# Designing a minibinder against an archaeal 4VR protein

How does a small protein grip a surface where acidic side chains sit among greasy ones? Covering hydrocarbon is favorable, but taking water from a carboxylate is costly. The target, an archaeal 4-vinyl reductase (4VR) domain-containing protein, poses this problem where a helix lies beside a strand.

Target: MGVGAEADDASIQAAFFIMPTQILKSLHDEFVELAGRDAAGAILFRIGYSSGEAVTRKINIEVDGDLTLPETLTSLWIEMGLGRIIVTEEPGGRLHVECDGSTEALAMGQTGEPSCDLTRGYLAGTTSALTGRRYRCTEERCISAGDGICEFMLVPRED

Starting binder, 73 residues: SLREILRRLMPDGQIRRIERIPSPSNPRPIVVIFLDLDEPQVTPEFLDRLRAALIRYRDRHGVRYVVVWIVNN

The two are predicted to dock like this:
Amino acid sequence: MGVGAEADDASIQAAFFIMPTQILKSLHDEFVELAGRDAAGAILFRIGYSSGEAVTRKINIEVDGDLTLPETLTSLWIEMGLGRIIVTEEPGGRLHVECDGSTEALAMGQTGEPSCDLTRGYLAGTTSALTGRRYRCTEERCISAGDGICEFMLVPRED
Amino acid sequence: SLREILRRLMPDGQIRRIERIPSPSNPRPIVVIFLDLDEPQVTPEFLDRLRAALIRYRDRHGVRYVVVWIVNN
């Protein structure tokens, strides 16, 4: 069988690949059809979370000088194709994220509600892997809900 | 240019992205460099050469740097 013989090909493939952004809407639509909106959101969040953790485990970061956590996350996420990201730190270890031109929100269109479940999962997964502390992420405002940008809040989870 | 400096150390195709971003809390901008490296090339000697080149660039241009790299197997 040819399975497994392509391990070098899988390793050669970058951590990212190129697909039409419409795939994001298709994934959302299919999961909603199968499981309903709430379950679909949870599934997509988990997929994003696992992806964010996995990518972060594959990267190495070297900084010159003292970068803050917001600066580090902004630098990391600029390559991720999420949109234009601005991260600011808030009390209690919370991180506020503004995303202009969110790829997921634009692909979803006007759904009438916050719709960036993969993105908020990905933000939580990358942040958790970088900090060693588990995070959850909610989307407070969304382009798909009629807002001008997407806003996310990353909150450390209580143990 | 920074890309030309990096091409002396690695193939151009391994230089995925170079971006300059400002920081509200620091007047020195951040130059973010994304690389796709192969495992055999990532030796302490290679990383030392990369770091030295980046420090020289930093000193000439008044920036801070962040290098993010993925190691392909």
């Amino acid at each position: 069988m040819g399975v497994g013989a392509e391990a070098d090909d899988a390793s050669i493939q970058a951590a990212f690949f190129i697909m039409p952004t419409q795939i994001l809407k298709s994934l959302h639509d299919e999961f909603v059809e199968l499981a309903g909106r709430d379950a679909a959101g949870a599934i997509l969040f988990r997929i994003g979370y696992s992806s964010g953790e996995a990518v972060t485990r594959k990267i190495n970061i070297e900084v010159d000088g003292d970068l803050t956590l917001p600066e580090t996350l902004t630098s990391l996420w600029i390559e991720m194709g999420l949109g234009r990201i601005i991260v600011t730190e808030e009390p209690g270890g919370r991180l506020h994220v503004e995303c202009d031109g969110s790829t997921e929100a634009l692909a979803m269109g006007q759904t009438g509600e916050p719709s960036c479940d993969l993105t908020r999962g990905y933000l939580a997964g990358t942040t958790s892997a970088l900090t060693g502390r588990r995070y959850r992420c909610t989307e407070e405002r969304c382009i798909s809900a009629g807002d001008g940008i997407c806003e996310f809040m990353l909150v450390p989870r209580e143990d | 240019s920074l890309r030309e400096i990096l091409r002396r150390l690695m193939p151009d195709g391994q230089i995925r992205r170079i971006e300059r971003i400002p920081s509200p809390s620091n007047p020195r901008p951040i130059v973010v460099i994304f690389l796709d490296l192969d495992e055999p090339q990532v030796t302490p000697e290679f990383l030392d050469r990369l770091r030295a080149a980046l420090i020289r660039y930093r000193d000439r241009h008044g920036v801070r740097y962040v290098v993010v790299w993925i190691v392909n197997n």

All structures and outcomes here are computed, not measured. Each candidate mutates the baseline, the best binder so far.

## F34L and R58E

Problem. Binder F34, on strand 2, rests against target L76 and E79; R58, on helix 2, pairs with target D64. Suppose F34L and R58E are introduced. What happens to binding?

Solution. It probably weakens greatly. No reliable complex emerges, so contacts cannot separate the mutations, though glutamate may repel target D64.

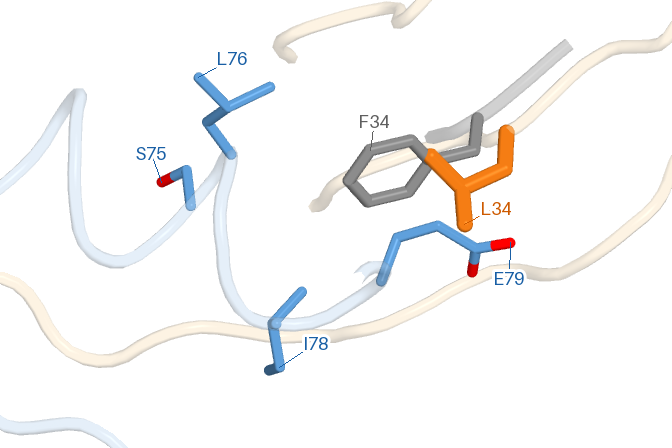
F34L near target L76 and E79, with the old side chain gray, the new orange and target residues blue. The close-ups each come from a single predicted structure, whose polar contacts are dashed; the text counts only contacts that most of the models share.

## R17Y and S23N

Problem. Binder R17, on strand 1, touches target I78 and E79 and hydrogen-bonds to the former's backbone. Loop residue S23 hydrogen-bonds to target E71. Does R17Y/S23N enhance affinity?

Solution. No, predicted affinity is sharply diminished, and the binder's placement becomes uncertain. Losing a cation beside an acid could contribute.

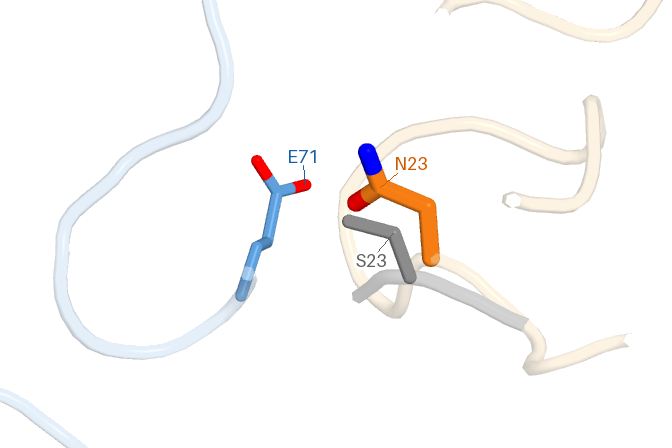
S23N beside target E71.

## R17Y and R51E

Problem. Binder R17 lies against target I78 and E79, while R51, on helix 2, forms a salt bridge with target E62. Is R17Y/R51E tighter or looser than the baseline?

Solution. Much looser, by prediction, with no dependable docking. Glutamate plausibly repels target E62, but R17Y could also be responsible.

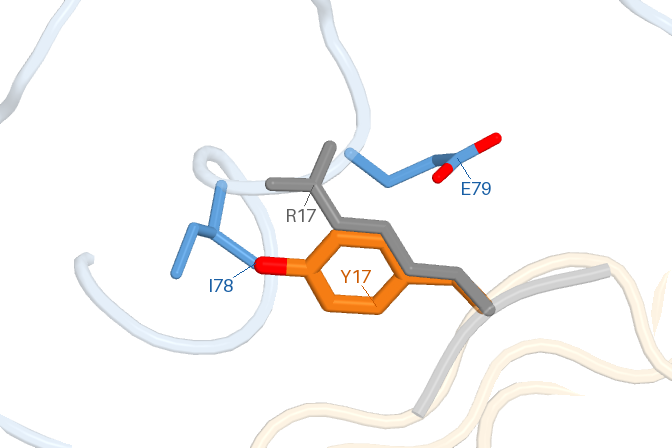
R17Y beside target I78 and E79.

## R58A and Y65K

Problem. Binder R58 pairs with target D64, which Y65, on strand 3, holds through packing and a backbone hydrogen bond. What would R58A with Y65K do?

Solution. Binding would likely weaken severely. The model finds no convincing arrangement, perhaps because two partners of target D64 change together.

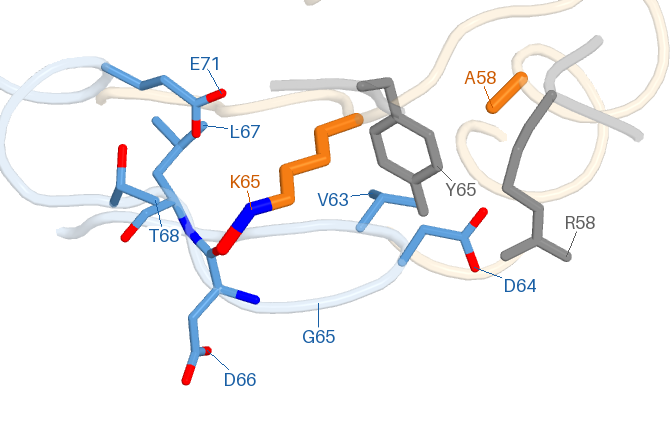
Y65K and R58A around target V63, D64 and D66.

## I55K and N72K

Problem. Binder I55, on helix 2, has no consistent target contact, and loop residue N72 grazes target S11 and I12. Does I55K/N72K show enhanced affinity?

Solution. Yes, greatly enhanced in the prediction, and both mutations enter the baseline. Neither lysine gains a contact, although binder V32 now meets target I78 and binder R51 packs against target E62. Extra positive charge may suit this acidic site, but local contacts do not explain the gain.

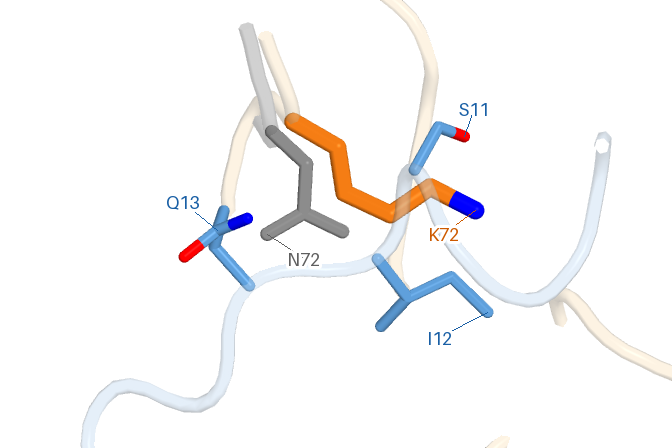
N72K near target S11, I12 and Q13.

## S25R and F34V

Problem. Binder loop residue S25 hydrogen-bonds to target E71, and F34 now covers target I78 and E79. Is S25R/F34V a tighter or a looser binder?

Solution. Far looser, as modelled. Arginine finds no steady partner, valine reaches only target E79, and the binder shifts, breaking its R16 salt bridge to that acid. Lost bulk and the lost hydrogen bond may both matter.

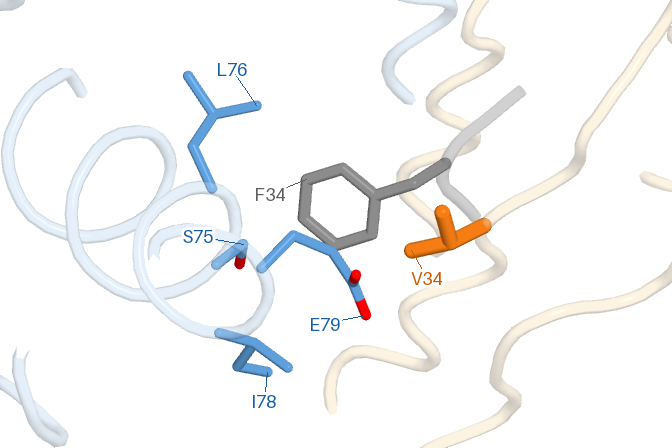
F34V facing target L76, I78 and E79.

## V68A and V71L

Problem. Binder V68, on strand 3, sits against target I59 and L76; loop residue V71 skims target N60. Suppose V68A and V71L are made. How does binding respond?

Solution. It likely improves, and both are carried forward. Each new residue touches the target only lightly, but binder F34 gains target L76, R64 gains target D66, and I70 gains target A15. The smaller alanine may let its neighbors settle closer, though its effect is not isolated.

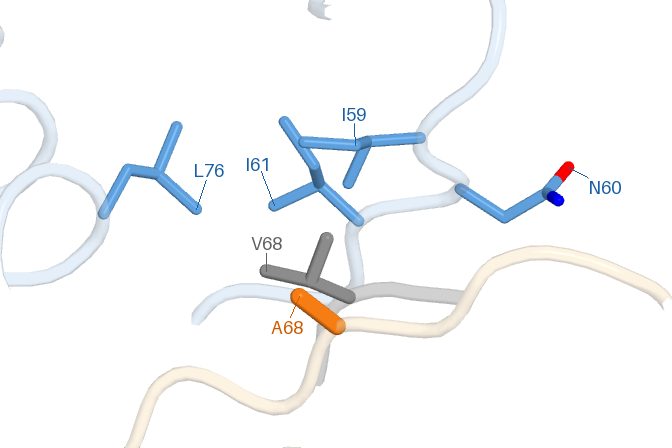
V68A among target I59, I61 and L76.

## V66D and W69V

Problem. On binder strand 3, V66 nestles among target V63, L67 and S75. W69 lies over target N60 and E62, with backbone hydrogen bonds to the former. Does V66D/W69V raise affinity?

Solution. No, computed affinity falls steeply, leaving no trustworthy complex. Burying aspartate among hydrocarbon is probably costly, and valine offers much less surface than tryptophan.

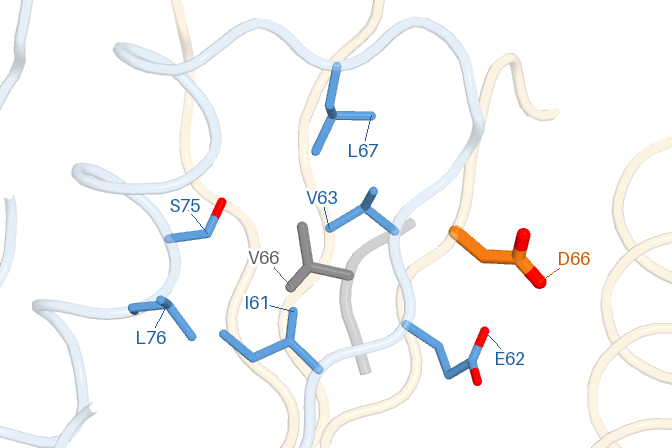
V66D near target V63, L67 and S75.

## R17L and E19A

Problem. On binder strand 1, R17 and E19 both touch target I78 and form salt bridges with target E79 and R84, respectively. Is R17L/E19A tighter or looser?

Solution. It is predicted to be much looser, with no settled placement. Neither replacement can form a salt bridge, which suggests a cause.

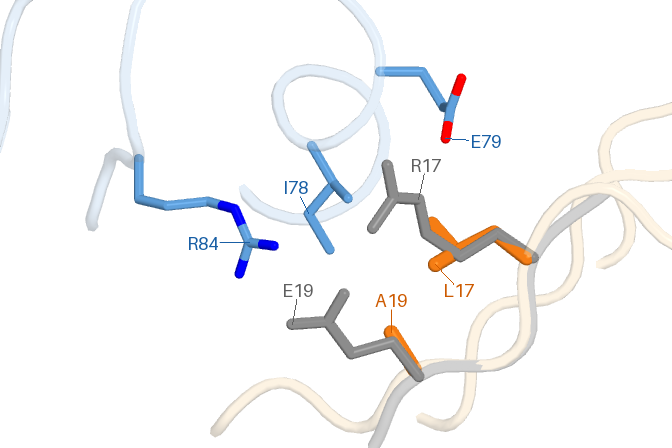
R17L and E19A opposite target I78, E79 and R84.

## E19Q and R64Q

Problem. Binder E19 pairs with target R84. R64, on strand 3, pairs with target E71 and lies along target D64, D66 and L67. What happens with E19Q and R64Q?

Solution. Binding probably weakens greatly. Binder Q19 still touches target I78, but Q64 only brushes target D64, and both salt bridges vanish. Polarity without charge seems insufficient at one or both positions.

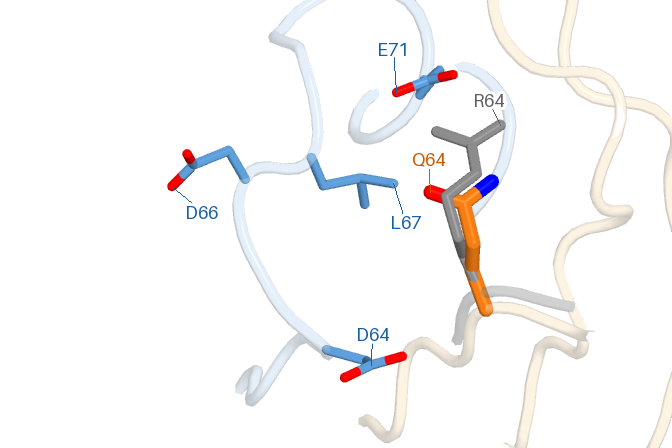
R64Q near target D64, D66, L67 and E71.

## F34G and A68E

Problem. Binder F34 covers target L76, I78 and E79, while A68 sits lightly by target I59, N60, I61 and L76. Does F34G/A68E improve on the baseline's affinity?

Solution. No, expected affinity is far lower. Glycine gives up nearly all the ring's packing. Glutamate meets target I59 and hydrogen-bonds to the backbone of target L76, but approaches target E79, so repulsion may compound the loss.

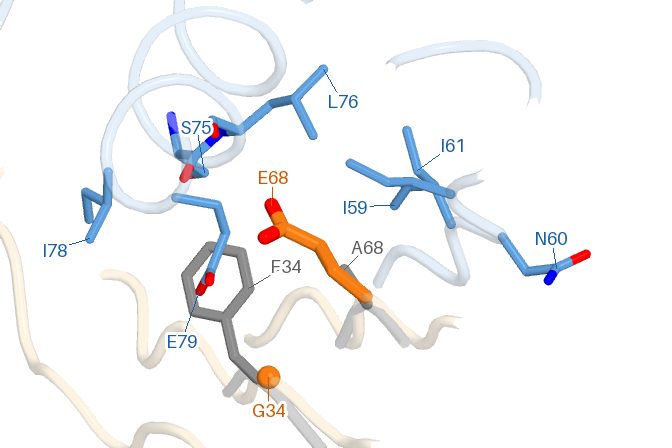
A68E and F34G around target I59, L76 and E79.

## E19F and I21T

Problem. Binder E19 and I21, on strand 1, both lean on target I78, and E19 pairs with target R84. Does E19F/I21T bind more tightly or more loosely?

Solution. Far more loosely, in a prediction that cannot place the binder reliably. Phenylalanine forfeits the charge pair, and threonine presumably covers target I78 less well.

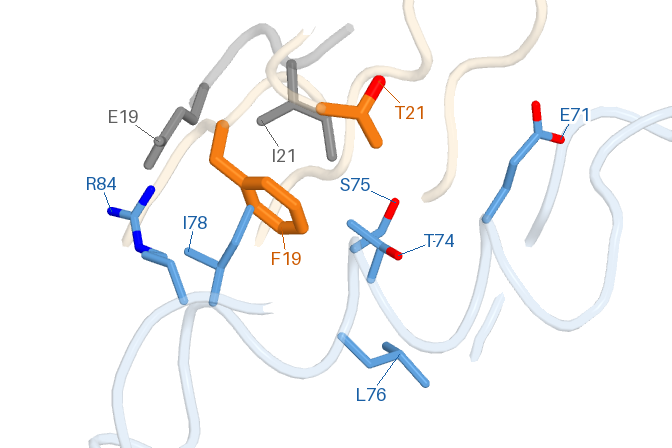
E19F and I21T near target T74, I78 and R84.

## F34L and R58Q

Problem. Binder F34 spans target L76, I78 and E79, and R58 pairs with target D64. Suppose the candidate carries F34L and R58Q. What follows?

Solution. Binding likely becomes much weaker. Leucine misses target L76, and glutamine meets target D64 with a hydrogen bond instead of a salt bridge. Either reduced reach or lost charge could be responsible.

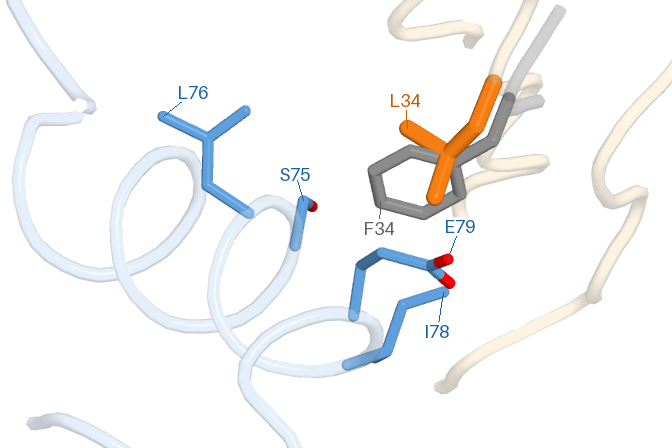
F34L facing target L76, I78 and E79.

## S25K and K72W

Problem. In the binder's loops, S25 hydrogen-bonds to target E71 and K72 grazes target I12. Does S25K/K72W show enhanced affinity?

Solution. No, modelled affinity is greatly diminished. Tryptophan gains packing against target A15 and K58, but the new lysine has no lasting partner. The added surface may not repay the lost hydrogen bond.

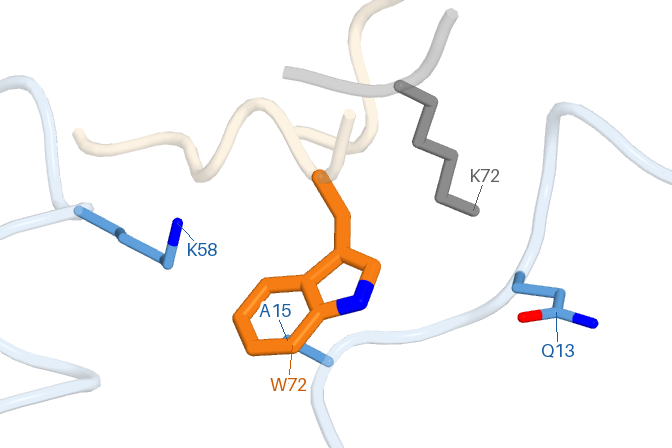
K72W near target Q13, A15 and K58.

## S25E and Y65F

Problem. Binder S25 hydrogen-bonds to target E71, while Y65 packs against target D64 and bonds to its backbone. Is S25E/Y65F tighter or looser?

Solution. Looser, by prediction. Phenylalanine preserves the backbone pairing, whereas glutamate loses target E71, as arginine and lysine do. This suggests that serine's short hydroxyl suits the loop, though no candidate changes it alone.

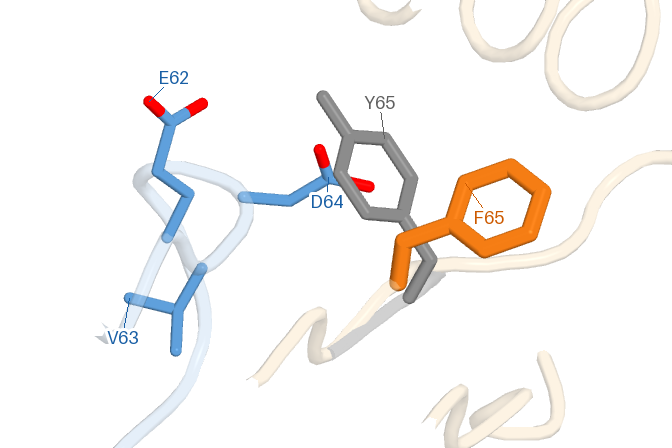
Y65F alongside target E62, V63 and D64.

## R28M and R64K

Problem. Binder loop residue R28 pairs with target D66; R64 pairs with target E71 and touches target D64, D66 and L67. What would R28M with R64K do to binding?

Solution. It would probably weaken sharply. Neither replacement holds a steady contact, and the binder shifts, parting its I30 from target L67. Lysine keeps the charge, so arginine's shape may matter, or the loss at position 28 may dominate.

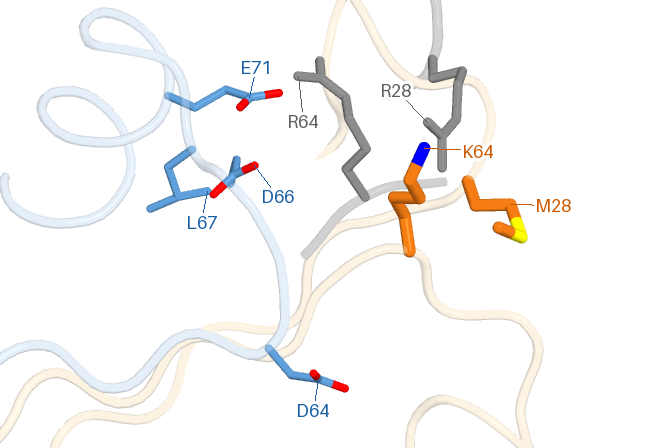
R64K and R28M near target D64, D66, L67 and E71.

## What this target wants

The best design carries I55K, V68A, V71L and N72K, and is predicted to bind far better than the start.

Final binder: SLREILRRLMPDGQIRRIERIPSPSNPRPIVVIFLDLDEPQVTPEFLDRLRAALKRYRDRHGVRYVVAWILKN

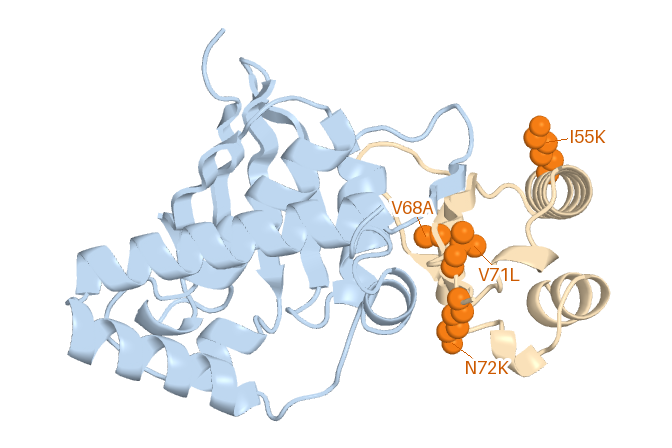
The final complex, with the target pale blue, the binder pale orange and side chains changed from the start as orange spheres.

The predictions favor a binder whose strand 3 pairs its backbone, at Y65, V67 and W69, with target D64, E62 and N60. Beside it, they favor nonpolar side chains at binder positions 21, 30, 32, 66 and 70, a phenylalanine at 34 over the target helix, and probably a small residue at 68.

Around that core, they favor matched charges: binder R16 and R17 with target E79, R28 with target D66, R51 with target E62, R58 with target D64, R64 with target E71, and E19 with target R84. Binder serines 23 and 25 supply hydrogen bonds to target E71, and outlying lysines may help.

Since the mutations come in pairs, these individual preferences remain inferences. Together, the predictions argue against neutralizing the salt bridges, shrinking binder F34, replacing binder S25 with a long charged residue, or placing acids in the core or opposite the target's own.